# A nanobody against the ATP synthase epsilon chain

The starting design is a 122-residue nanobody that sits against strands and adjoining loops of the ATP synthase epsilon chain from Chloroflexota. All structures and binding effects described here are computed, not measured.

Target: MPDKTTKLEIRTPDEIILNEDVTSIRVQVADGWWGILPHHAPFIAALPVGLLIYRKNGKQHYVALAGGTLEVQREKVLILTAAARRADELAALKKALEERRREEEKAAFHARIEYERARAALMRALMEEAKKR

Starting nanobody: QVQLVESGGGMVQPGGSLRLSCAASGFTFSKYAMSWVRRAPGKGPEWVSTIRSDGITTYYADSVKGRFTISRDNAKNTLYLQMNSLKPEDTALYYCARGGGYFRDDDPFAYWGQGTQVTVSS

Here is the predicted structure of the unmutated complex.
Amino acid sequence: MPDKTTKLEIRTPDEIILNEDVTSIRVQVADGWWGILPHHAPFIAALPVGLLIYRKNGKQHYVALAGGTLEVQREKVLILTAAARRADELAALKKALEERRREEEKAAFHARIEYERARAALMRALMEEAKKR
Amino acid sequence: QVQLVESGGGMVQPGGSLRLSCAASGFTFSKYAMSWVRRAPGKGPEWVSTIRSDGITTYYADSVKGRFTISRDNAKNTLYLQMNSLKPEDTALYYCARGGGYFRDDDPFAYWGQGTQVTVSS
């Protein structure tokens, strides 16, 4: 008997990245890695920047995901993500994911710096006004 | 680093009970789903049970439903498996794993402990 399958669909706002019948899924969701087999009980999870691994025809495939949502249903697994990148080897995706995580950390760091600079400027202006009276 | 240390295994007769524990460190335990996985001699990993971070939502393999109870104490960073009505086919090395659902040996992101041996024999 052929292995059971479930439909895996991965969508971005612009396109369908993947829409295939697969035999298993392992995916990084907000509370860790989850393995999903066909007919898995329904659940929904938030996706971090992370990886999805699926098997089809006895072979393992990789997808990097830029966050989003995972919805598991009886016959279908749906992923909505801002961006996804398929690759034949895990190493290429690990590097891309690390670069994206660092850019997100850099953006957050810069936003905090700008906030602190604005707050300091406001405090200086308030102190100068107090000195006038 | 992630560390998972299982304990509570041992030898027991059919129909007996054991309680397994898993001490977790190196990560924020309360944010992760946690699982028990077992490996019988000469076989690959078999998923047993998963509990989500809420400590309430649980999943069980059909082979253990009604006999095993997964639980967690997020304040103590500890995962538990109460095993009742044990059968010879429950004989295996039991692993604590971070994550949920199905697991594979070749999963590059699986975090497992060393395992604790459970042997059920007359």

Numbering is sequential along each chain and follows no antibody scheme. In CDR3, Gly100 and Tyr102 pair with the target's backbone at Trp33 and Gly35, while Asp107 forms a salt bridge with target Arg26. The binder's Ala33, Thr50, Arg52 and Tyr59 gather around target Trp34, and Arg52 also makes a salt bridge with target Asp31.

## CDR1 and CDR3 along the target strand

The first trial, Y32H, replaces a CDR1 tyrosine resting on target Gly32. Predicted binding is essentially unchanged, so the starting design remains the baseline. His32 only grazes target Asp31 and Gly32, while binder Ser53 gains hydrogen bonds to Asp31. The tyrosine appears dispensable.

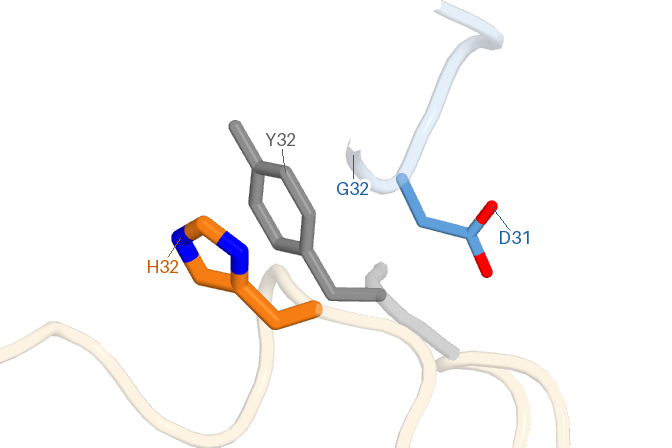
Y32H beside target Asp31 and Gly32, with the old side chain gray, the new one orange and target residues blue. Dashes in these pictures mark polar contacts in a single prediction; the text follows the consensus of the predictions, so the two can differ.

G100A adds a methyl group to the glycine that hydrogen-bonds to target Trp33 and Gly35. The variant is predicted to bind worse and is set aside. Both bonds survive and the alanine touches target Trp34, so the contacts do not explain the loss; backbone strain is one possibility.

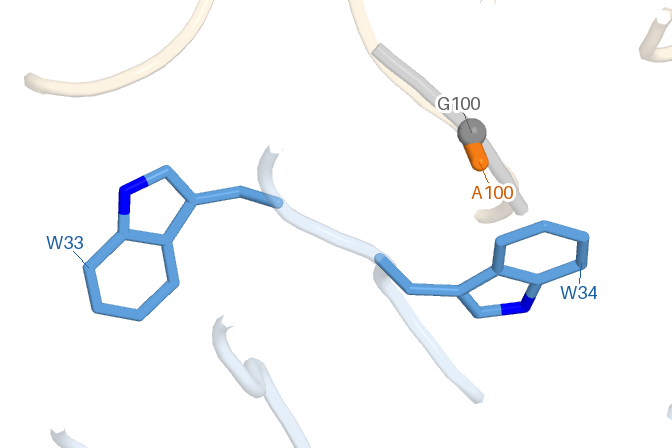
G100A near target Trp33 and Trp34, with the old binder laid onto the new pose.

R104P removes a CDR3 arginine lying against target Arg55, a like charge. The substitution is predicted to be harmless, but brings no gain and is not kept. Proline makes no lasting target contact, so relief from repulsion may be offset by lost packing.

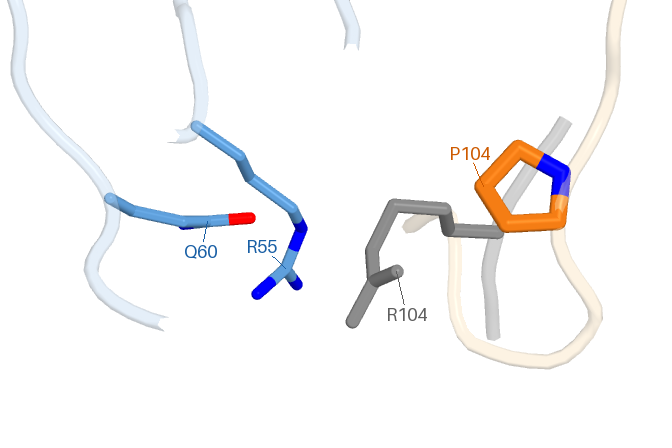
R104P with target Arg55 and Gln60.

The next trial combines Y32H, at the contact with target Gly32, and Y102I. Tyr102 hydrogen-bonds through its backbone to target Arg26 and Gly35 and leans on Leu37. Predicted binding is greatly improved, and both substitutions enter the baseline.

The nanobody shifts: Ile102 pairs with the backbone of target Gly35 and Ile36 while still touching Leu37, and framework Trp47 reaches target His40, Ala41 and Phe43. Since Y32H alone changed little, Y102I probably drives the gain, at least alongside His32. A β-branched residue favors extended backbone, which may suit this pairing.

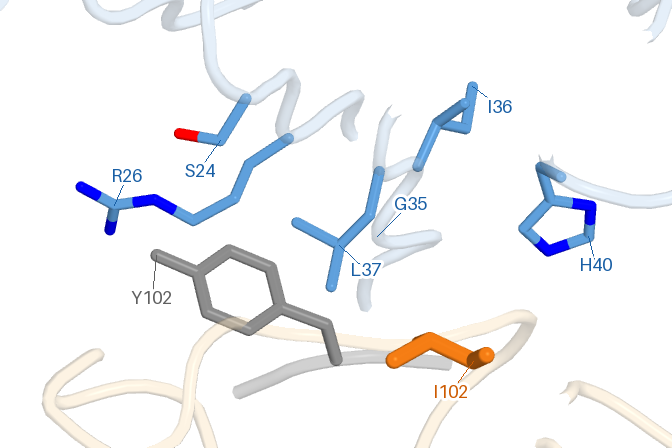
Y102I among target Arg26, Gly35, Ile36, Leu37 and His40.

G100Q puts a long polar side chain on the residue paired with target Trp33 and Gly35. This is predicted to be severely damaging, and the baseline stands. The nanobody can no longer be placed reliably. Together with the alanine result, this suggests that the close backbone approach leaves little room for a side chain.

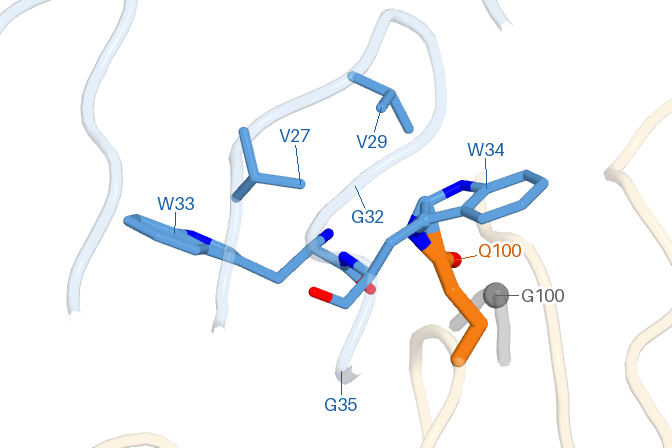
G100Q with target Val27, Val29, Trp33, Trp34 and Gly35.

## CDR2 and the surface around target Trp34

Y59I and G101L come together. Tyr59 lies against target Trp34, Phe43 and Ala45, while Gly101 just brushes Trp34, Gly35 and His40. The modelled interface deteriorates sharply, and neither is kept. In a shifted pose, Ile59 touches target Trp34 and His40, and Leu101 packs against the glycine's neighbors plus Phe43. Binder Trp47 loses target Ala41 and Phe43. The new packing may displace better packing, though either substitution could be responsible.

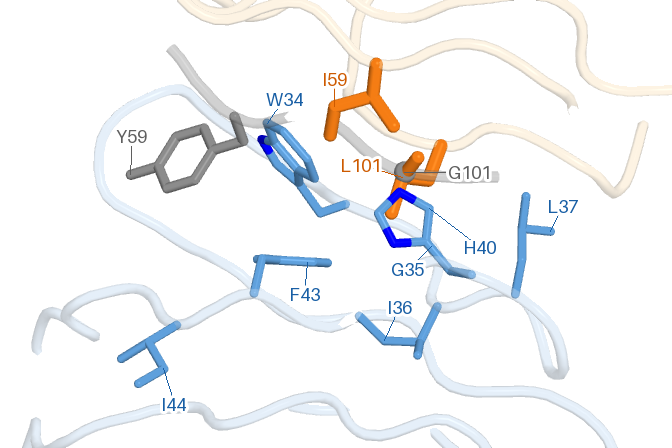
G101L and Y59I around target Trp34, Gly35, His40 and Phe43.

G101L, at that same light contact, is then paired with R52N, which replaces the arginine bridging to target Asp31. The pair is predicted to bind far worse and is dropped. No dependable pose emerges. Losing the charge and crowding position 101 are both plausible causes, and the trial cannot separate them.

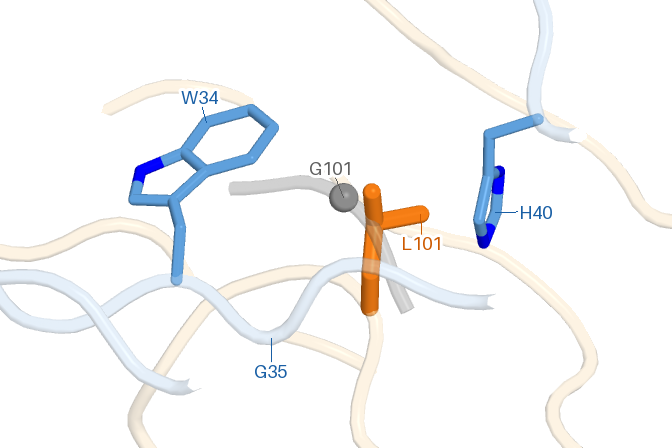
G101L beside target Trp34, Gly35 and His40.

T50I makes a CDR2 contact with target Trp34 larger and more hydrophobic. Predicted binding is greatly reduced, so threonine stays. Ile50 still touches the tryptophan, but binder Trp47 loses target Phe43, binder Tyr59 loses target Ala45, and binder Ser53 gives up a hydrogen bond to target Asp31. The extra bulk seems to unsettle its neighbors.

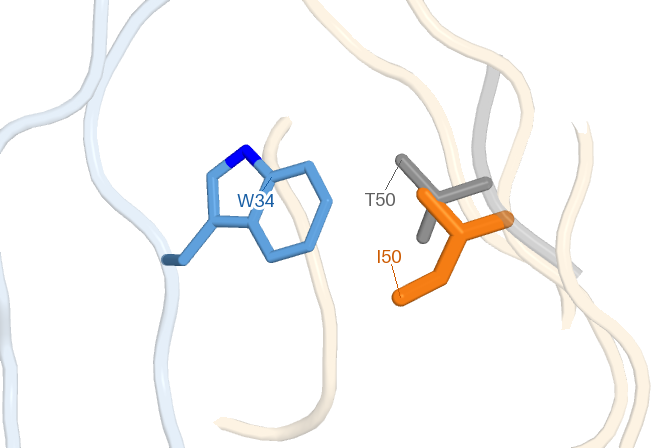
T50I against target Trp34.

## CDR3 and the contacts near target Arg26 and Asp31

I102F with F109S changes the isoleucine paired with target Gly35 and Ile36, and a phenylalanine lying on target Arg26 and Trp33. The combination is predicted to be very harmful and is discarded. Phe102 lacks the Ile36 backbone bond, while Ser109 trades packing for a hydrogen bond to Arg26. Either loss could matter.

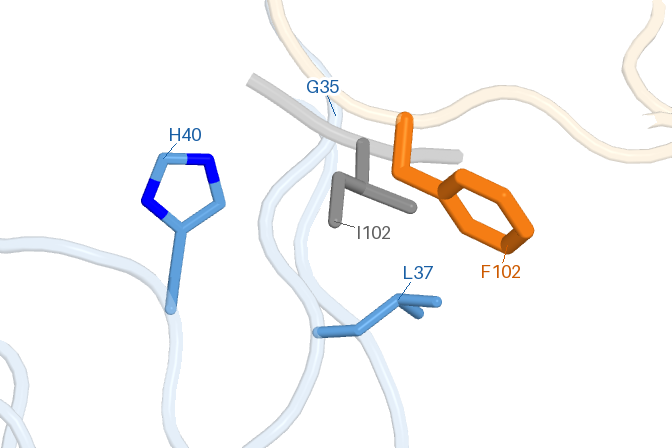
I102F with target Gly35, Leu37 and His40.

G100W and F103N alter the backbone-paired glycine and a phenylalanine covering target Arg26, Trp33, Trp34 and Gly35. This variant is predicted to bind much worse, leaving the baseline in place. Its position on the target is uncertain. A tryptophan clash would fit the earlier results at position 100, but removing the Phe103 ring may also contribute.

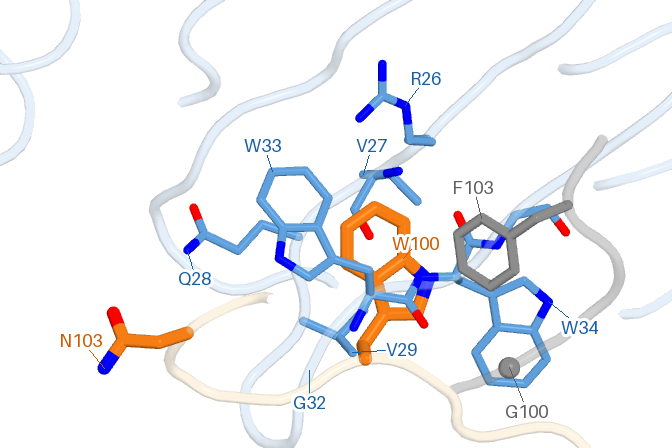
G100W and F103N near target Arg26, Trp33, Trp34 and Gly35, with the variant laid onto the earlier design's pose.

A33T is tried with D106N. Binder Ala33 shares a backbone hydrogen bond with target Asp31, and Asp106 forms a salt bridge with target Arg55 in this baseline. The modelled interface deteriorates badly, and both are left behind. Thr33 adds hydrogen bonds to Asp31 and touches target Trp34, whereas Asn106 has no steady partner. The lost salt bridge may outweigh the new bonds, or threonine may itself fit poorly.

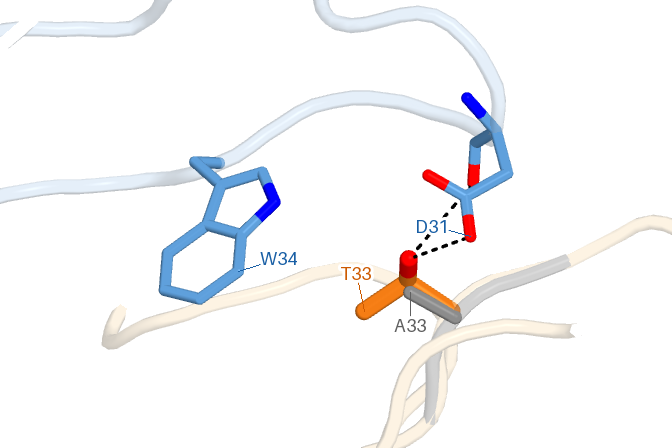
A33T near target Asp31 and Trp34, with the old binder laid onto the new pose.

I102F is now tried alone, replacing the isoleucine that bonds to target Gly35 and Ile36 and touches Leu37. Predicted binding is steeply reduced, and isoleucine is retained. The Ile36 bond again disappears, as do the contacts of binder Trp47 with target Phe43 and binder Tyr59 with target Ala45. The penalty therefore does not require F109S. Both tyrosine and phenylalanine miss the Ile36 bond, suggesting that a ring here hinders the fuller pairing.

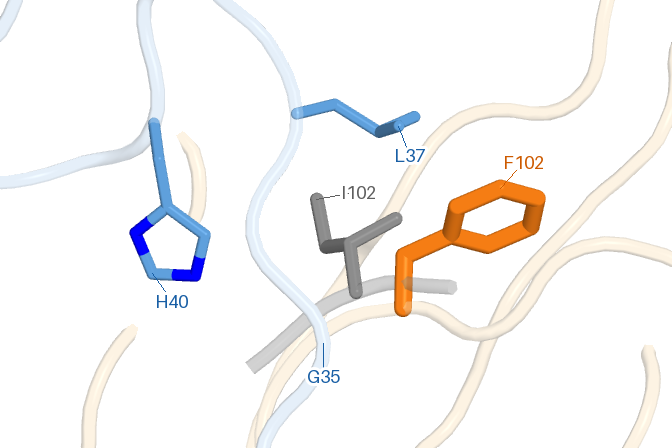
I102F alone, beside target Gly35, Leu37 and His40.

A33M lengthens the CDR1 alanine whose backbone bonds to target Asp31. It is predicted to be advantageous and joins the baseline. Met33 keeps that bond and packs against target Val29, Asp31, Trp33 and Trp34. Binder Trp47 also gains target Trp34, and binder Arg52 reaches target Val29. The flexible, nonpolar chain probably fills space that alanine leaves empty.

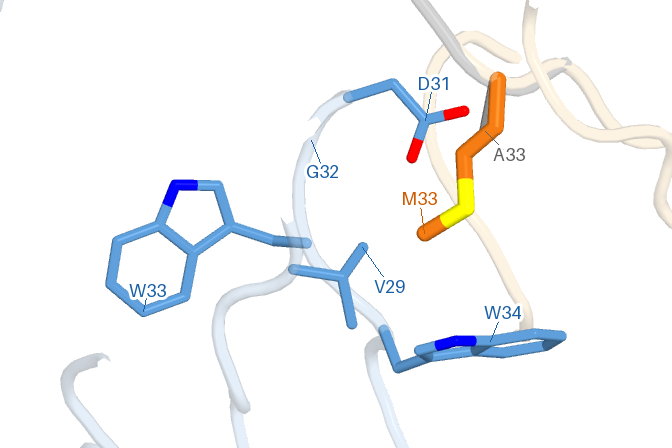
A33M among target Val29, Asp31, Trp33 and Trp34, with the old binder laid onto the new pose.

M33R exchanges that methionine, nestled against target Val29, Asp31 and both tryptophans, for a long cationic residue. The change is predicted to be highly damaging, so methionine remains. There is no trustworthy pose to inspect, but burying a charge in this largely nonpolar spot may cost more than nearby Asp31 can repay.

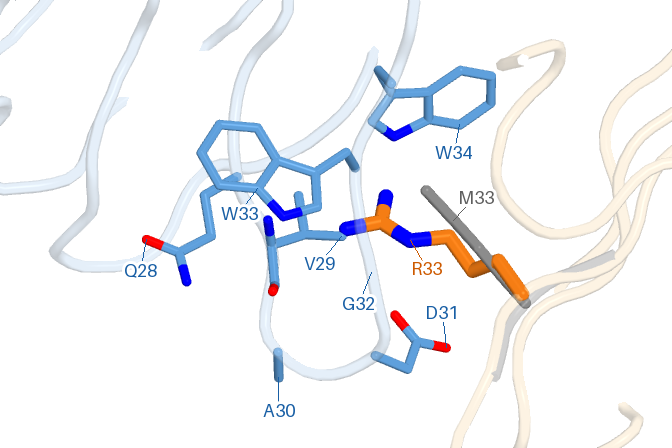
M33R near target Val29, Asp31, Trp33 and Trp34, with the variant laid onto the earlier design's pose.

S53G is combined with G100A. Ser53 holds target Asp31 through both backbone and side chain, and Gly100 pairs with target Trp33 and Gly35. The variant is predicted to bind far worse and is not adopted. The pose shifts, leaving Gly53 only its backbone bond to Asp31 and Ala100 only its bond to Trp33. G100A was already unfavorable in the starting design, and losing the serine hydroxyl may add to the cost.

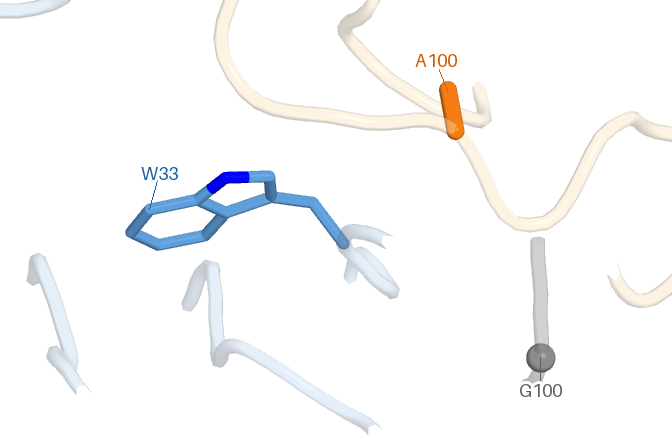
G100A beside target Trp33, with the old binder laid onto the new pose.

## The whole interface

The best design carries Y32H, A33M and Y102I. It is predicted to bind far better than the start, with a confidently modelled interface.

Final nanobody: QVQLVESGGGMVQPGGSLRLSCAASGFTFSKHMMSWVRRAPGKGPEWVSTIRSDGITTYYADSVKGRFTISRDNAKNTLYLQMNSLKPEDTALYYCARGGGIFRDDDPFAYWGQGTQVTVSS

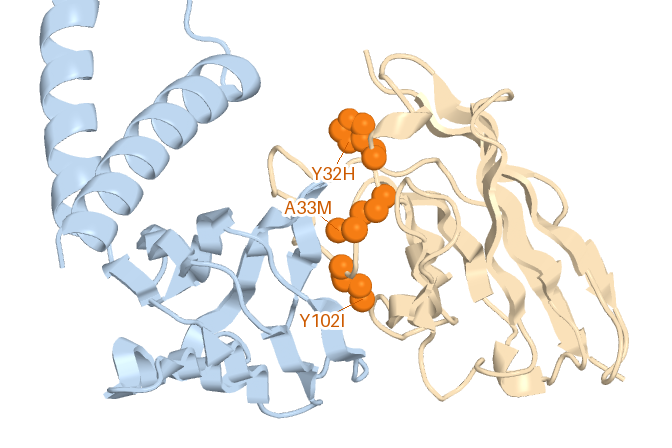
The final complex, with the target pale blue, the binder pale orange and the side chains from Y32H, A33M and Y102I as orange spheres.

The predictions favor a binder whose CDR3 pairs closely with the target backbone at Trp33, Gly35 and Ile36, using glycine at position 100 and β-branched isoleucine at 102. At binder position 33 they favor a flexible, nonpolar methionine against target Val29 and the two tryptophans.

Around this core, the best model keeps compact Thr50 and aromatic Trp47 and Tyr59 on the target surface formed by Trp34, Phe43 and Ala45. Binder Arg52 and Ser53 offer charge and hydrogen bonds to target Asp31, while binder Phe103, Asp107 and Phe109 surround target Arg26. Several of these were changed only in pairs or never, so their individual importance is less certain. Binder positions 32 and 104 each tolerate the replacement tried.

The predictions argue against a side chain at 100, an aromatic ring at 102, a positive charge at 33 and extra bulk at 50, and more tentatively against leucine at 101. Added packing looks useful only when the backbone pairing and the surrounding aromatic contacts survive it.